# Mutating a nanobody against a bacterial metal-binding protein

The target is a bacterial metal-binding protein.

Target sequence: MHTCSHAVVGCMDFRIQKTVENLLEHLNIHQGTYDRVTCAGGAANVDQLKTHLGLSKKLHDSHTAVLSVHEDCGAGAKKEDLLKAAETARSLGFDPKLFYIKLDGTWEEVKAD

Starting nanobody, numbered sequentially along the chain: QVQLVESGGGLVQAGGSLRLSCAASGYTSSLQIMGWFRQAPGKEREGVAAMNIYNGYTLYADSVKGRFTISRDKGKNTVYLQMDSLKPEDTATYYCAAGLGGPSRWDFDHWGQGTQVTVSS

Predicted starting complex, target first:
């Protein structure tokens, strides 16, 4: 049996990967404790989100989802899409943590409730 | 743990140019943002320019846009501030700053000792 506590879902955009890594370190989420999913649009990509959170729960018993989208997203993702992403994550048994990633290296936590 | 060393300050006449550099050393693997602040006597420290050293995104204070340019050496944790069309009001101690990024813009974790820039009229 192999498990992890978190699933991290964000956009594939090369401009934000360092910021996401620094966010995870800020949250004390270390390598070896999370599944990592990147796709166009990140957490706003509902089909990819459902598929991979479902697998992360089924295969690894993860419970917390760190979900992000970023500014200037070529796939059209917006900060507001995180609210729907949170609903999706909850329906799959996850506690969602939502972040809007900016190109200057900062992030904004988005509250779903 | 992170050391920032500024250089390139000095005395220059109004309308002139100066190039500052800042080298980061020590535990630098997590650094994402480097930038420049300045402080004139009796005034609050203000942000001048900053760069996300991973993606190249730049920020400038309105007072220096079009006159100052931040840049970096590719593959190094060194940034430069090219200051053109200098004015006496640009006179200040200039500080290099660096950080990881975070919830707030212009929130930097490490600071250099400063280098003096004096612009004579």
């Amino acid at each position: 049996m192999h498990t992890c506590s978190h699933a991290v879902v964000g956009c594939m955009d090369f401009r934000i990967q360092k910021t996401v890594e620094n966010l995870l370190e800020h949250l004390n989420i270390h390598q070896g404790t999370y599944d990592r999913v990147t796709c166009a649009g990140g957490a706003a990509n509902v089909d990819q989100l459902k598929t991979h959170l479902g697998l992360s729960k089924k295969l690894h018993d993860s419970h917390t989802a760190v979900l992000s989208v970023h500014e200037d997203c070529g796939a059209g993702a917006k900060k507001e899409d995180l609210l729907k992403a949170a609903e999706t994550a909850r329906s799959l048994g996850f506690d969602p943590k939502l972040f809007y990633i900016k190109l200057d290296g900062t992030w904004e936590e988005v509250k779903a409730d | 743990q992170v050391q920032l060393v500024e250089s390139g300050g000095g005395l220059v006449q109004a309308g002139g140019s100066l190039r500052l550099s800042c080298a980061a050393s020590g535990y630098t693997s997590s650094l994402q943002i480097m930038g420049w602040f300045r402080q004139a006597p009796g005034k609050e420290r203000e942000g001048v320019a900053a760069m996300n050293i991973y993606n190249g995104y730049t920020l400038y204070a309105d007072s220096v846009k079009g006159r100052f340019t931040i840049s970096r050496d590719k593959g190094k944790n060194t940034v430069y501030l090219q200051m053109d069309s200098l004015k006496p009001e640009d006179t200040a101690t200039y500080y290099c700053a660096a950080g990881l990024g975070g919830p707030s813009r212009w929130d930097f974790d490490h600071w250099g000792q400063g280098t003096q820039v004096t612009v004579s009229s």

The structures and binding effects below may be plausible, but all are computed predictions rather than measurements.

## Step 1: L to A at position 31, Y to K at position 57

These mutations are likely a large setback. The binder's L31 only grazes target K18, whereas its Y57, in CDR2, rests against target loop residues L103 and D104. The variant has no reliable pose. Lysine might seem a good partner for aspartate, but losing the ring's broad surface may matter more.

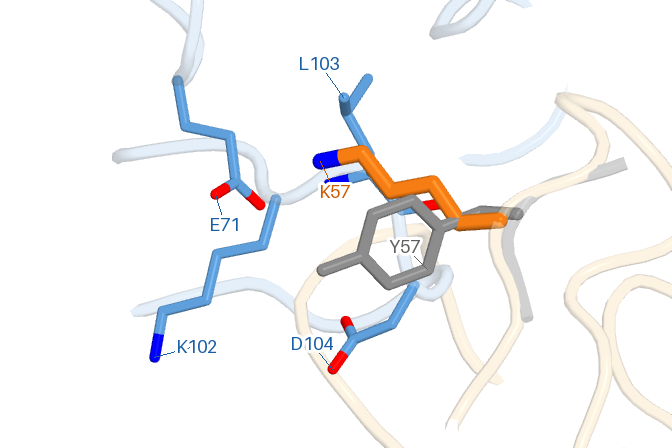
Y to K at position 57, overlaid on the earlier pose near target L103 and D104, with the old side chain gray, the new orange and the target blue. Throughout, dashed lines are the polar contacts of just the one model drawn; some don't hold up in repeat predictions, and the text doesn't count them.

## Step 2: G to Y at position 102, R to Q at position 105

This pair may render the binder far less potent than the working design. In CDR3, G102 hydrogen-bonds backbone to backbone with target strand residues G105 and W107, and the binder's R105 forms a salt bridge with target D104. The variant cannot be placed confidently, perhaps because tyrosine crowds that close backbone pairing.

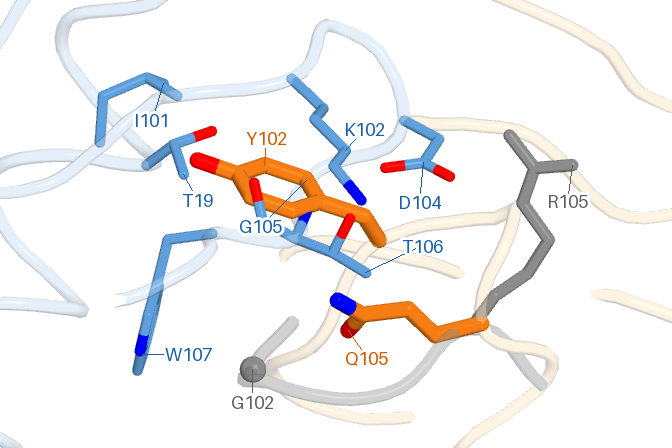
G to Y at position 102 and R to Q at position 105, overlaid on the earlier pose near target D104, G105 and W107.

## Step 3: S to R at position 30, L to P at position 59

The prediction here is reduced affinity. The binder's S30 only skims target K18 and N22, while R30 reaches target E25 for a salt bridge. However, binder position 59 loses most of its contact with target D104, and the binder's S29 loses its backbone hydrogen bond to target K18. The new charge pair apparently cannot compensate, and proline may also strain the CDR2 strand.

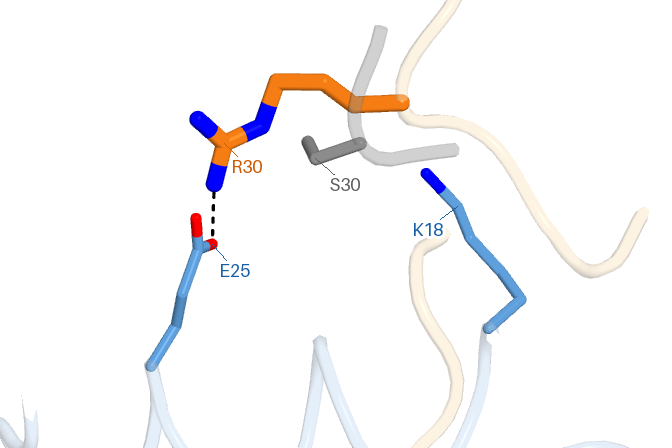
S to R at position 30, with target K18 and E25.

## Step 4: G to T at position 101, P to D at position 103

The computed verdict is strongly detrimental. The binder's G101 brushes target G105 and W107, and its P103 lies against W107. No dependable pose emerges afterward. A branched threonine could distort this CDR3 stretch, or aspartate could sit poorly beside the indole ring.

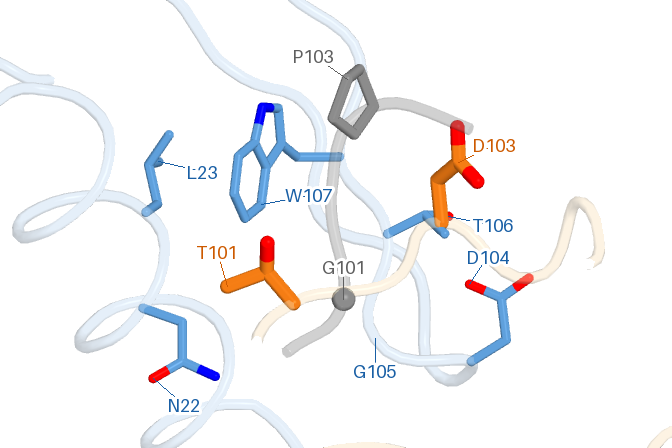
G to T at position 101 and P to D at position 103, overlaid on the earlier pose near target G105 and W107.

## Step 5: G to Y at position 101, G to L at position 102

This variant is predicted to bind much more weakly than the working design. Both binder glycines lie along target G105 and W107, with G102 supplying the hydrogen bonds. With two large side chains there, the placement becomes uncertain, suggesting that the loop needs glycine's small size or flexibility.

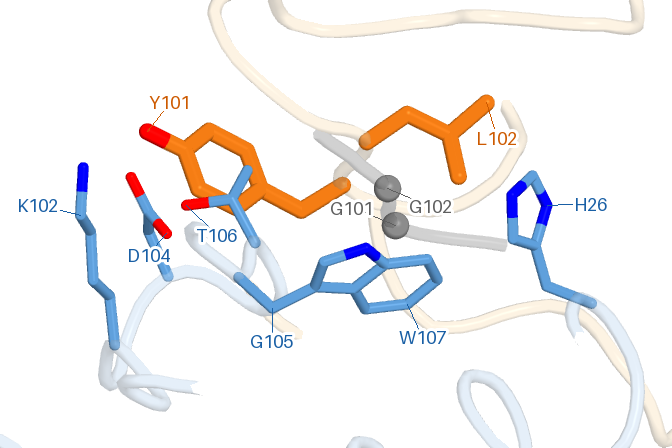
G to Y at position 101 and G to L at position 102, overlaid on the earlier pose near target G105 and W107.

## Step 6: Q to I at position 32, Y to N at position 57

With these mutations, the binder likely ranks far below the working design. Its Q32, in CDR1, sits against target helix residues K18 and T19 and hydrogen-bonds to T19. Isoleucine cannot make that side-chain bond, and asparagine offers less surface than Y57 to target L103 and D104. Without a trustworthy pose, the cause stays open.

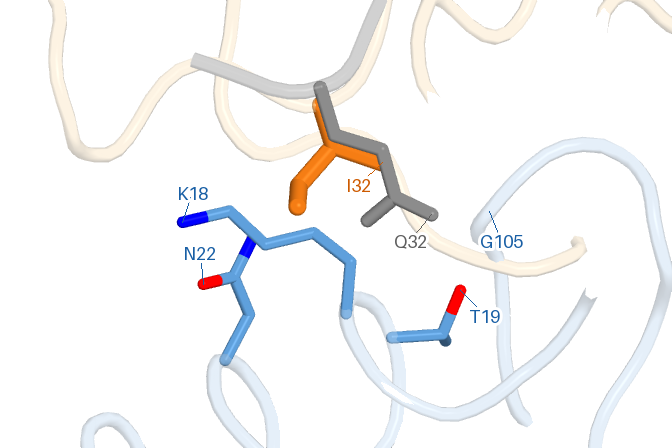
Q to I at position 32, overlaid on the earlier pose near target K18 and T19.

## Step 7: I to Y at position 33, Y to K at position 57

This combination is likely a major setback, and its pose is unresolved. The binder's I33 has only slight contact with target D104 and G105. Lysine at binder position 57 fares badly with a second partner mutation, which points toward the missing ring without isolating it.

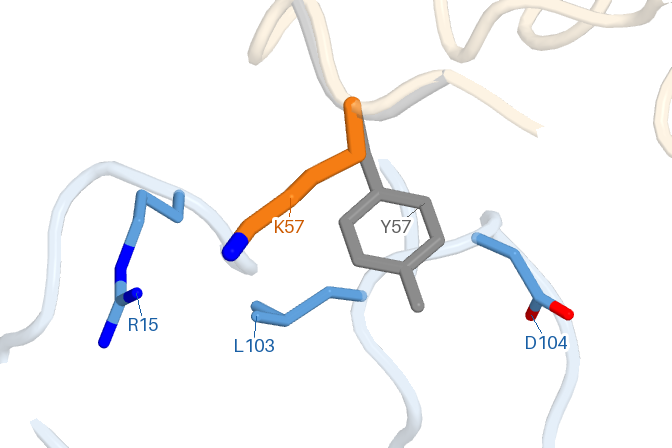
Y to K at position 57, overlaid on the earlier pose near target L103 and D104.

## Step 8: I to N at position 33, N to I at position 55

These mutations may leave the binder much less potent. Its N55, in CDR2, leans on target R15 and hydrogen-bonds to the backbones of target R15 and L103. Isoleucine lacks the amide for this, while binder position 33 turns polar. Either could explain why the model finds no convincing pose.

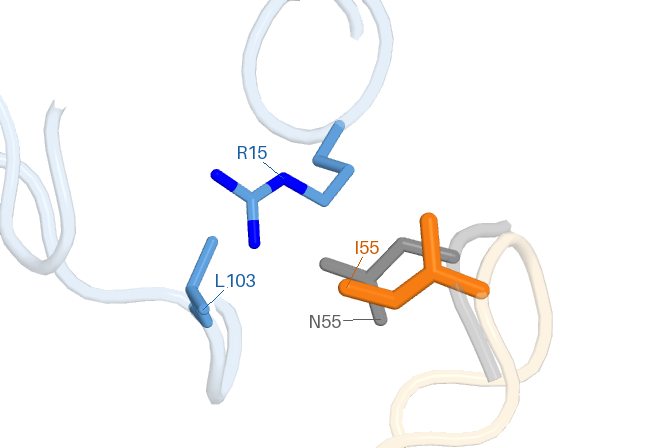
N to I at position 55, with target R15 and L103.

## Step 9: Y to W at position 54, L to I at position 59

This pair is predicted to enhance affinity and becomes the working design. The binder's W54 lies against target K18, as Y54 does, while I59 has less contact with target D104 than L59. The larger ring may cover the lysine's hydrocarbon stem better, but the contacts alone do not explain the gain.

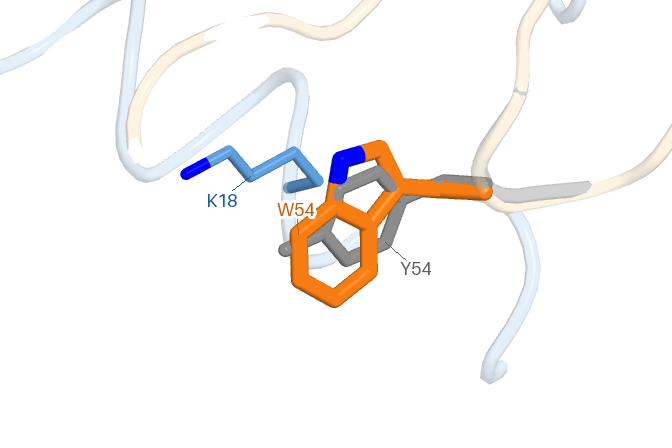
Y to W at position 54, with target K18.

## Step 10: N to S at position 52, W to D at position 54

The modelled effect is severely detrimental, with no settled pose. The binder's N52 hydrogen-bonds to the backbone of target L103, which a shorter serine may not reach. Aspartate at binder position 54 offers target K18 an opposite charge but removes the aromatic face it rests on.

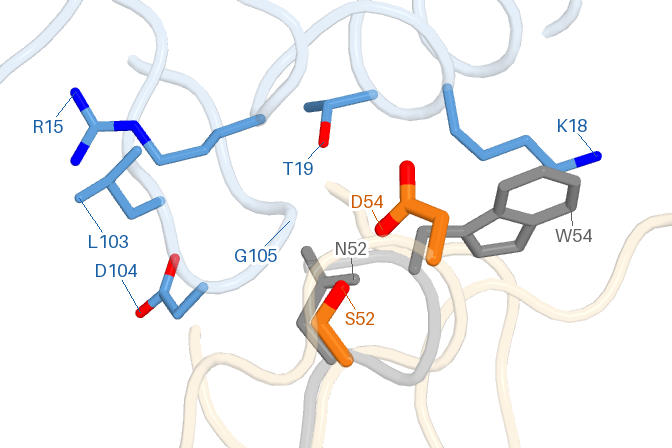
N to S at position 52 and W to D at position 54, with target K18 and L103.

## Step 11: Q to E at position 32, N to F at position 52

The variant is expected to bind far less strongly than the working design. The binder's Q32 hydrogen-bonds to both the side chain and backbone of target T19, and glutamate puts a charge there. Phenylalanine cannot replace binder N52's bond to target L103. The pose is too uncertain to separate these effects.

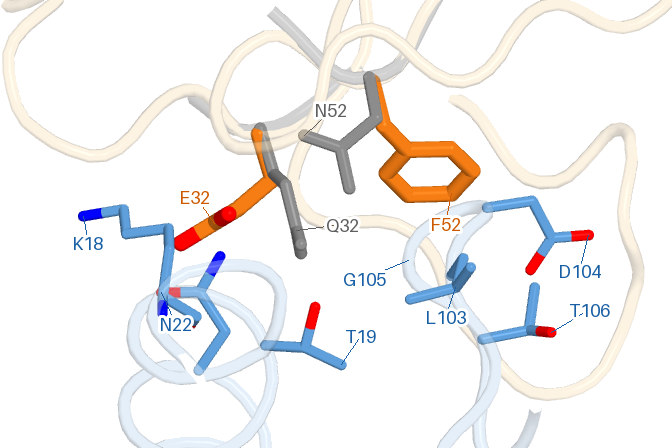
Q to E at position 32 and N to F at position 52, overlaid on the earlier pose near target T19 and L103.

## Step 12: Q to L at position 32, P to S at position 103

With this pair, the binder likely ranks above the working design, and both mutations are kept. Its L32 gives up the hydrogen bonds to target T19 but nestles against target K18, T19 and now G105. Its S103 only grazes target W107, where proline made fuller contact. Nonpolar packing between helix and strand plausibly helps, though neither mutation is tested alone.

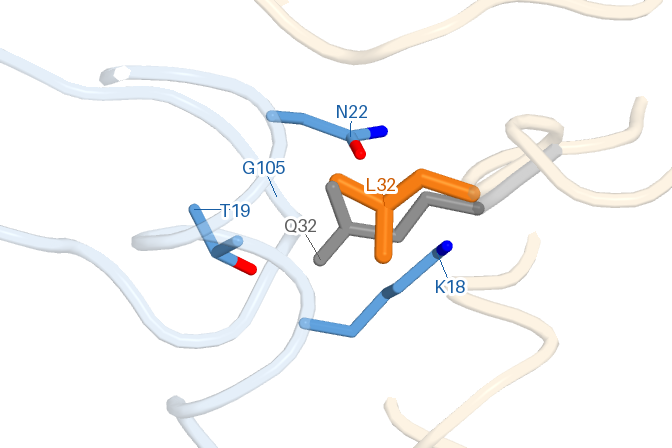
Q to L at position 32, with target K18, T19 and G105.

## Step 13: I to F at position 33, L to R at position 100

These mutations are likely a large step back. The binder's F33 sits against target G105, as I33 now does, and its R100 keeps L100's backbone hydrogen bond to target N22. The unchanged contacts leave the loss unexplained.

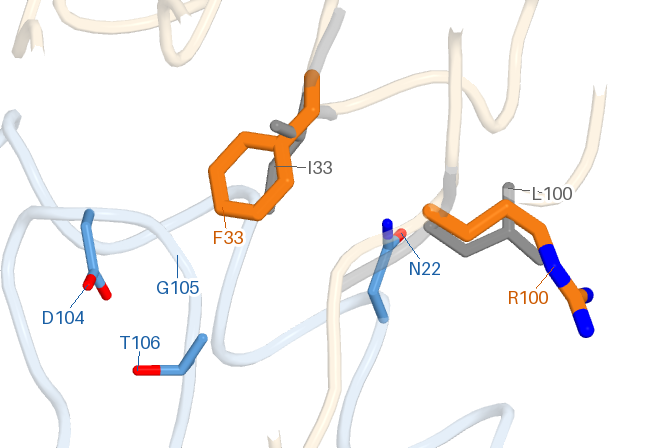
I to F at position 33 and L to R at position 100, with target N22 and G105.

## Step 14: R to V at position 105, F to M at position 108

This pair may make the binder more potent, and it carries forward. Valine gives up the salt bridge to target D104 and only brushes D104 and T106, while the binder's I59 now settles against D104. Binder position 108 has no steady target contact before or after. The salt bridge appears dispensable, and the gain may come indirectly from CDR3's shape.

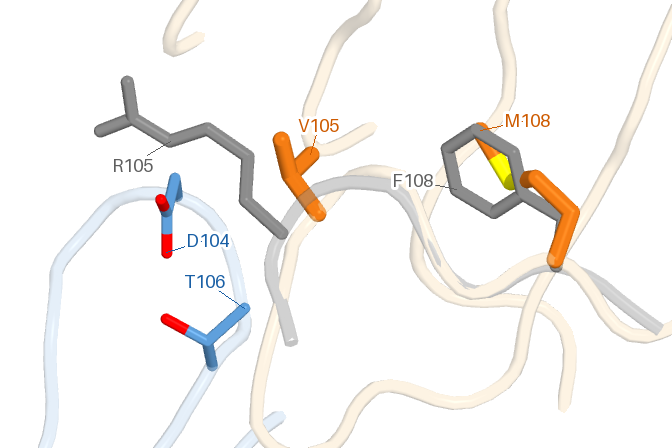
R to V at position 105 and F to M at position 108, with target D104 and T106.

## Step 15: N to E at position 55, S to A at position 104

The prediction is sharply reduced affinity. The binder's E55 still touches target R15 but loses N55's hydrogen bonds to the R15 and L103 backbones. Binder position 104 skims target T106 either way. The binder's G102 gains a backbone bond to target G105, and its V105 closes on target D104, yet these seem not to offset the lost amide.

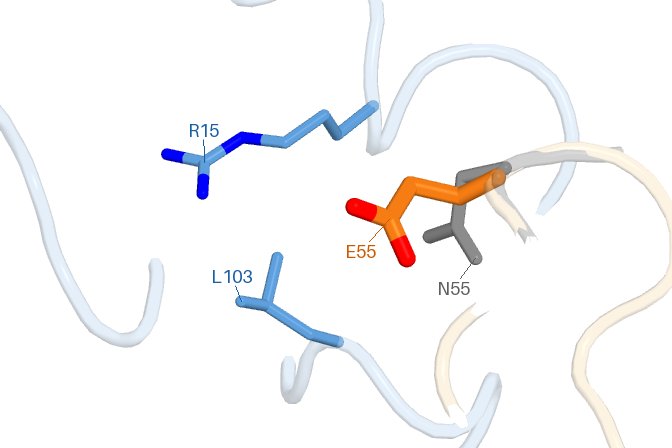
N to E at position 55, with target R15 and L103.

## Step 16: W to D at position 54, G to I at position 101

The computed verdict is heavily detrimental, and no reliable pose is found. Aspartate again removes the binder's ring from target K18, while isoleucine adds bulk where the binder's G101 skirts target G105 and W107. Either could be responsible.

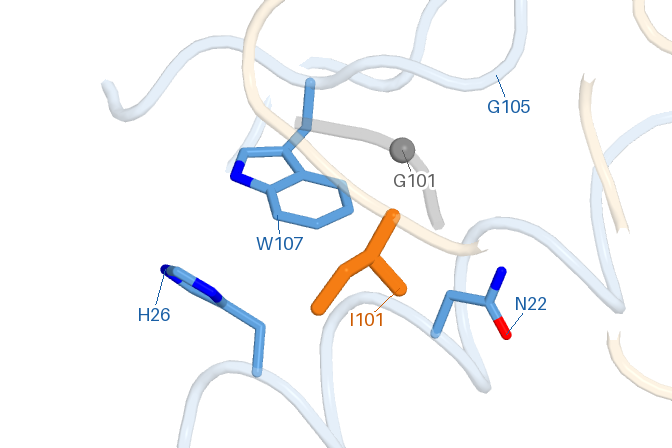
G to I at position 101, with target G105 and W107.

## Step 17: L to R at position 32, Y to G at position 57

This variant is predicted to bind far more weakly than the working design and cannot be placed with confidence. Arginine brings positive charge near target K18, where the binder's L32 fits against K18, T19 and G105. Glycine removes the side chain covering target L103 and D104.

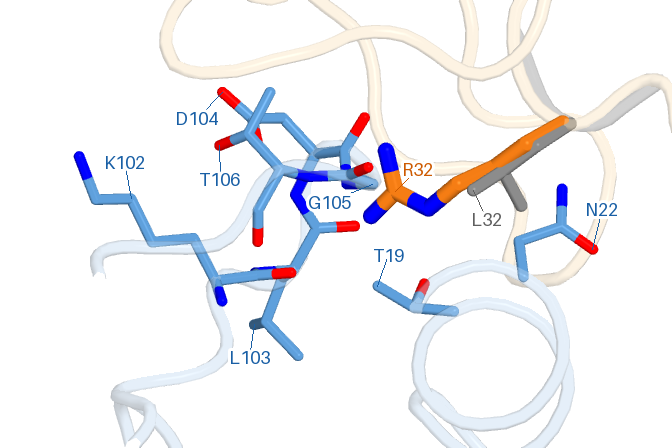
L to R at position 32, overlaid on the earlier pose near target T19 and G105.

## What the predictions favor against this target

The best design combines the mutations from steps 9, 12 and 14. It is predicted to bind far better than the start, with a confidently modelled interface.

Final sequence: QVQLVESGGGLVQAGGSLRLSCAASGYTSSLLIMGWFRQAPGKEREGVAAMNIWNGYTIYADSVKGRFTISRDKGKNTVYLQMDSLKPEDTATYYCAAGLGGSSVWDMDHWGQGTQVTVSS

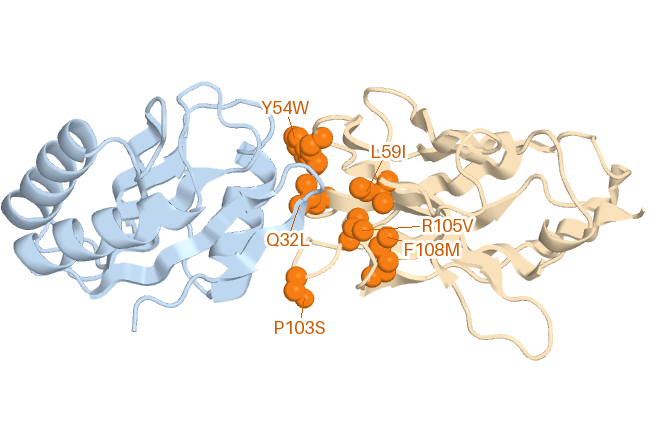
The final complex, with the target pale blue, the binder pale orange and the side chains that differ from the start as orange spheres.

Because mutations come in pairs, each preference is an inference. Along the target helix, the predictions favor an aromatic at binder position 54 against K18, and leucine at binder position 32 spanning K18, T19 and strand residue G105. The binder's backbone adds hydrogen bonds from S29 to target K18, and from S30 and L100 to target N22.

At the target loops, they favor the binder's N52 and N55, whose small amides suit the exposed backbone of L103 and, for N55, R15. The binder's Y57 covers target L103 and D104, helped by I59 at D104. Along the target strand, they favor isoleucine at binder position 33 against G105, and glycines at binder positions 101 and 102, with G102 bonding to the backbone of target W107.

Avoid adding bulk at those glycines, replacing the two asparagines, or removing the rings at binder positions 54 and 57. Opposite charge alone is a poor guide: every variant that adds a charged residue is predicted to bind worse, while the best design does without the original salt bridge.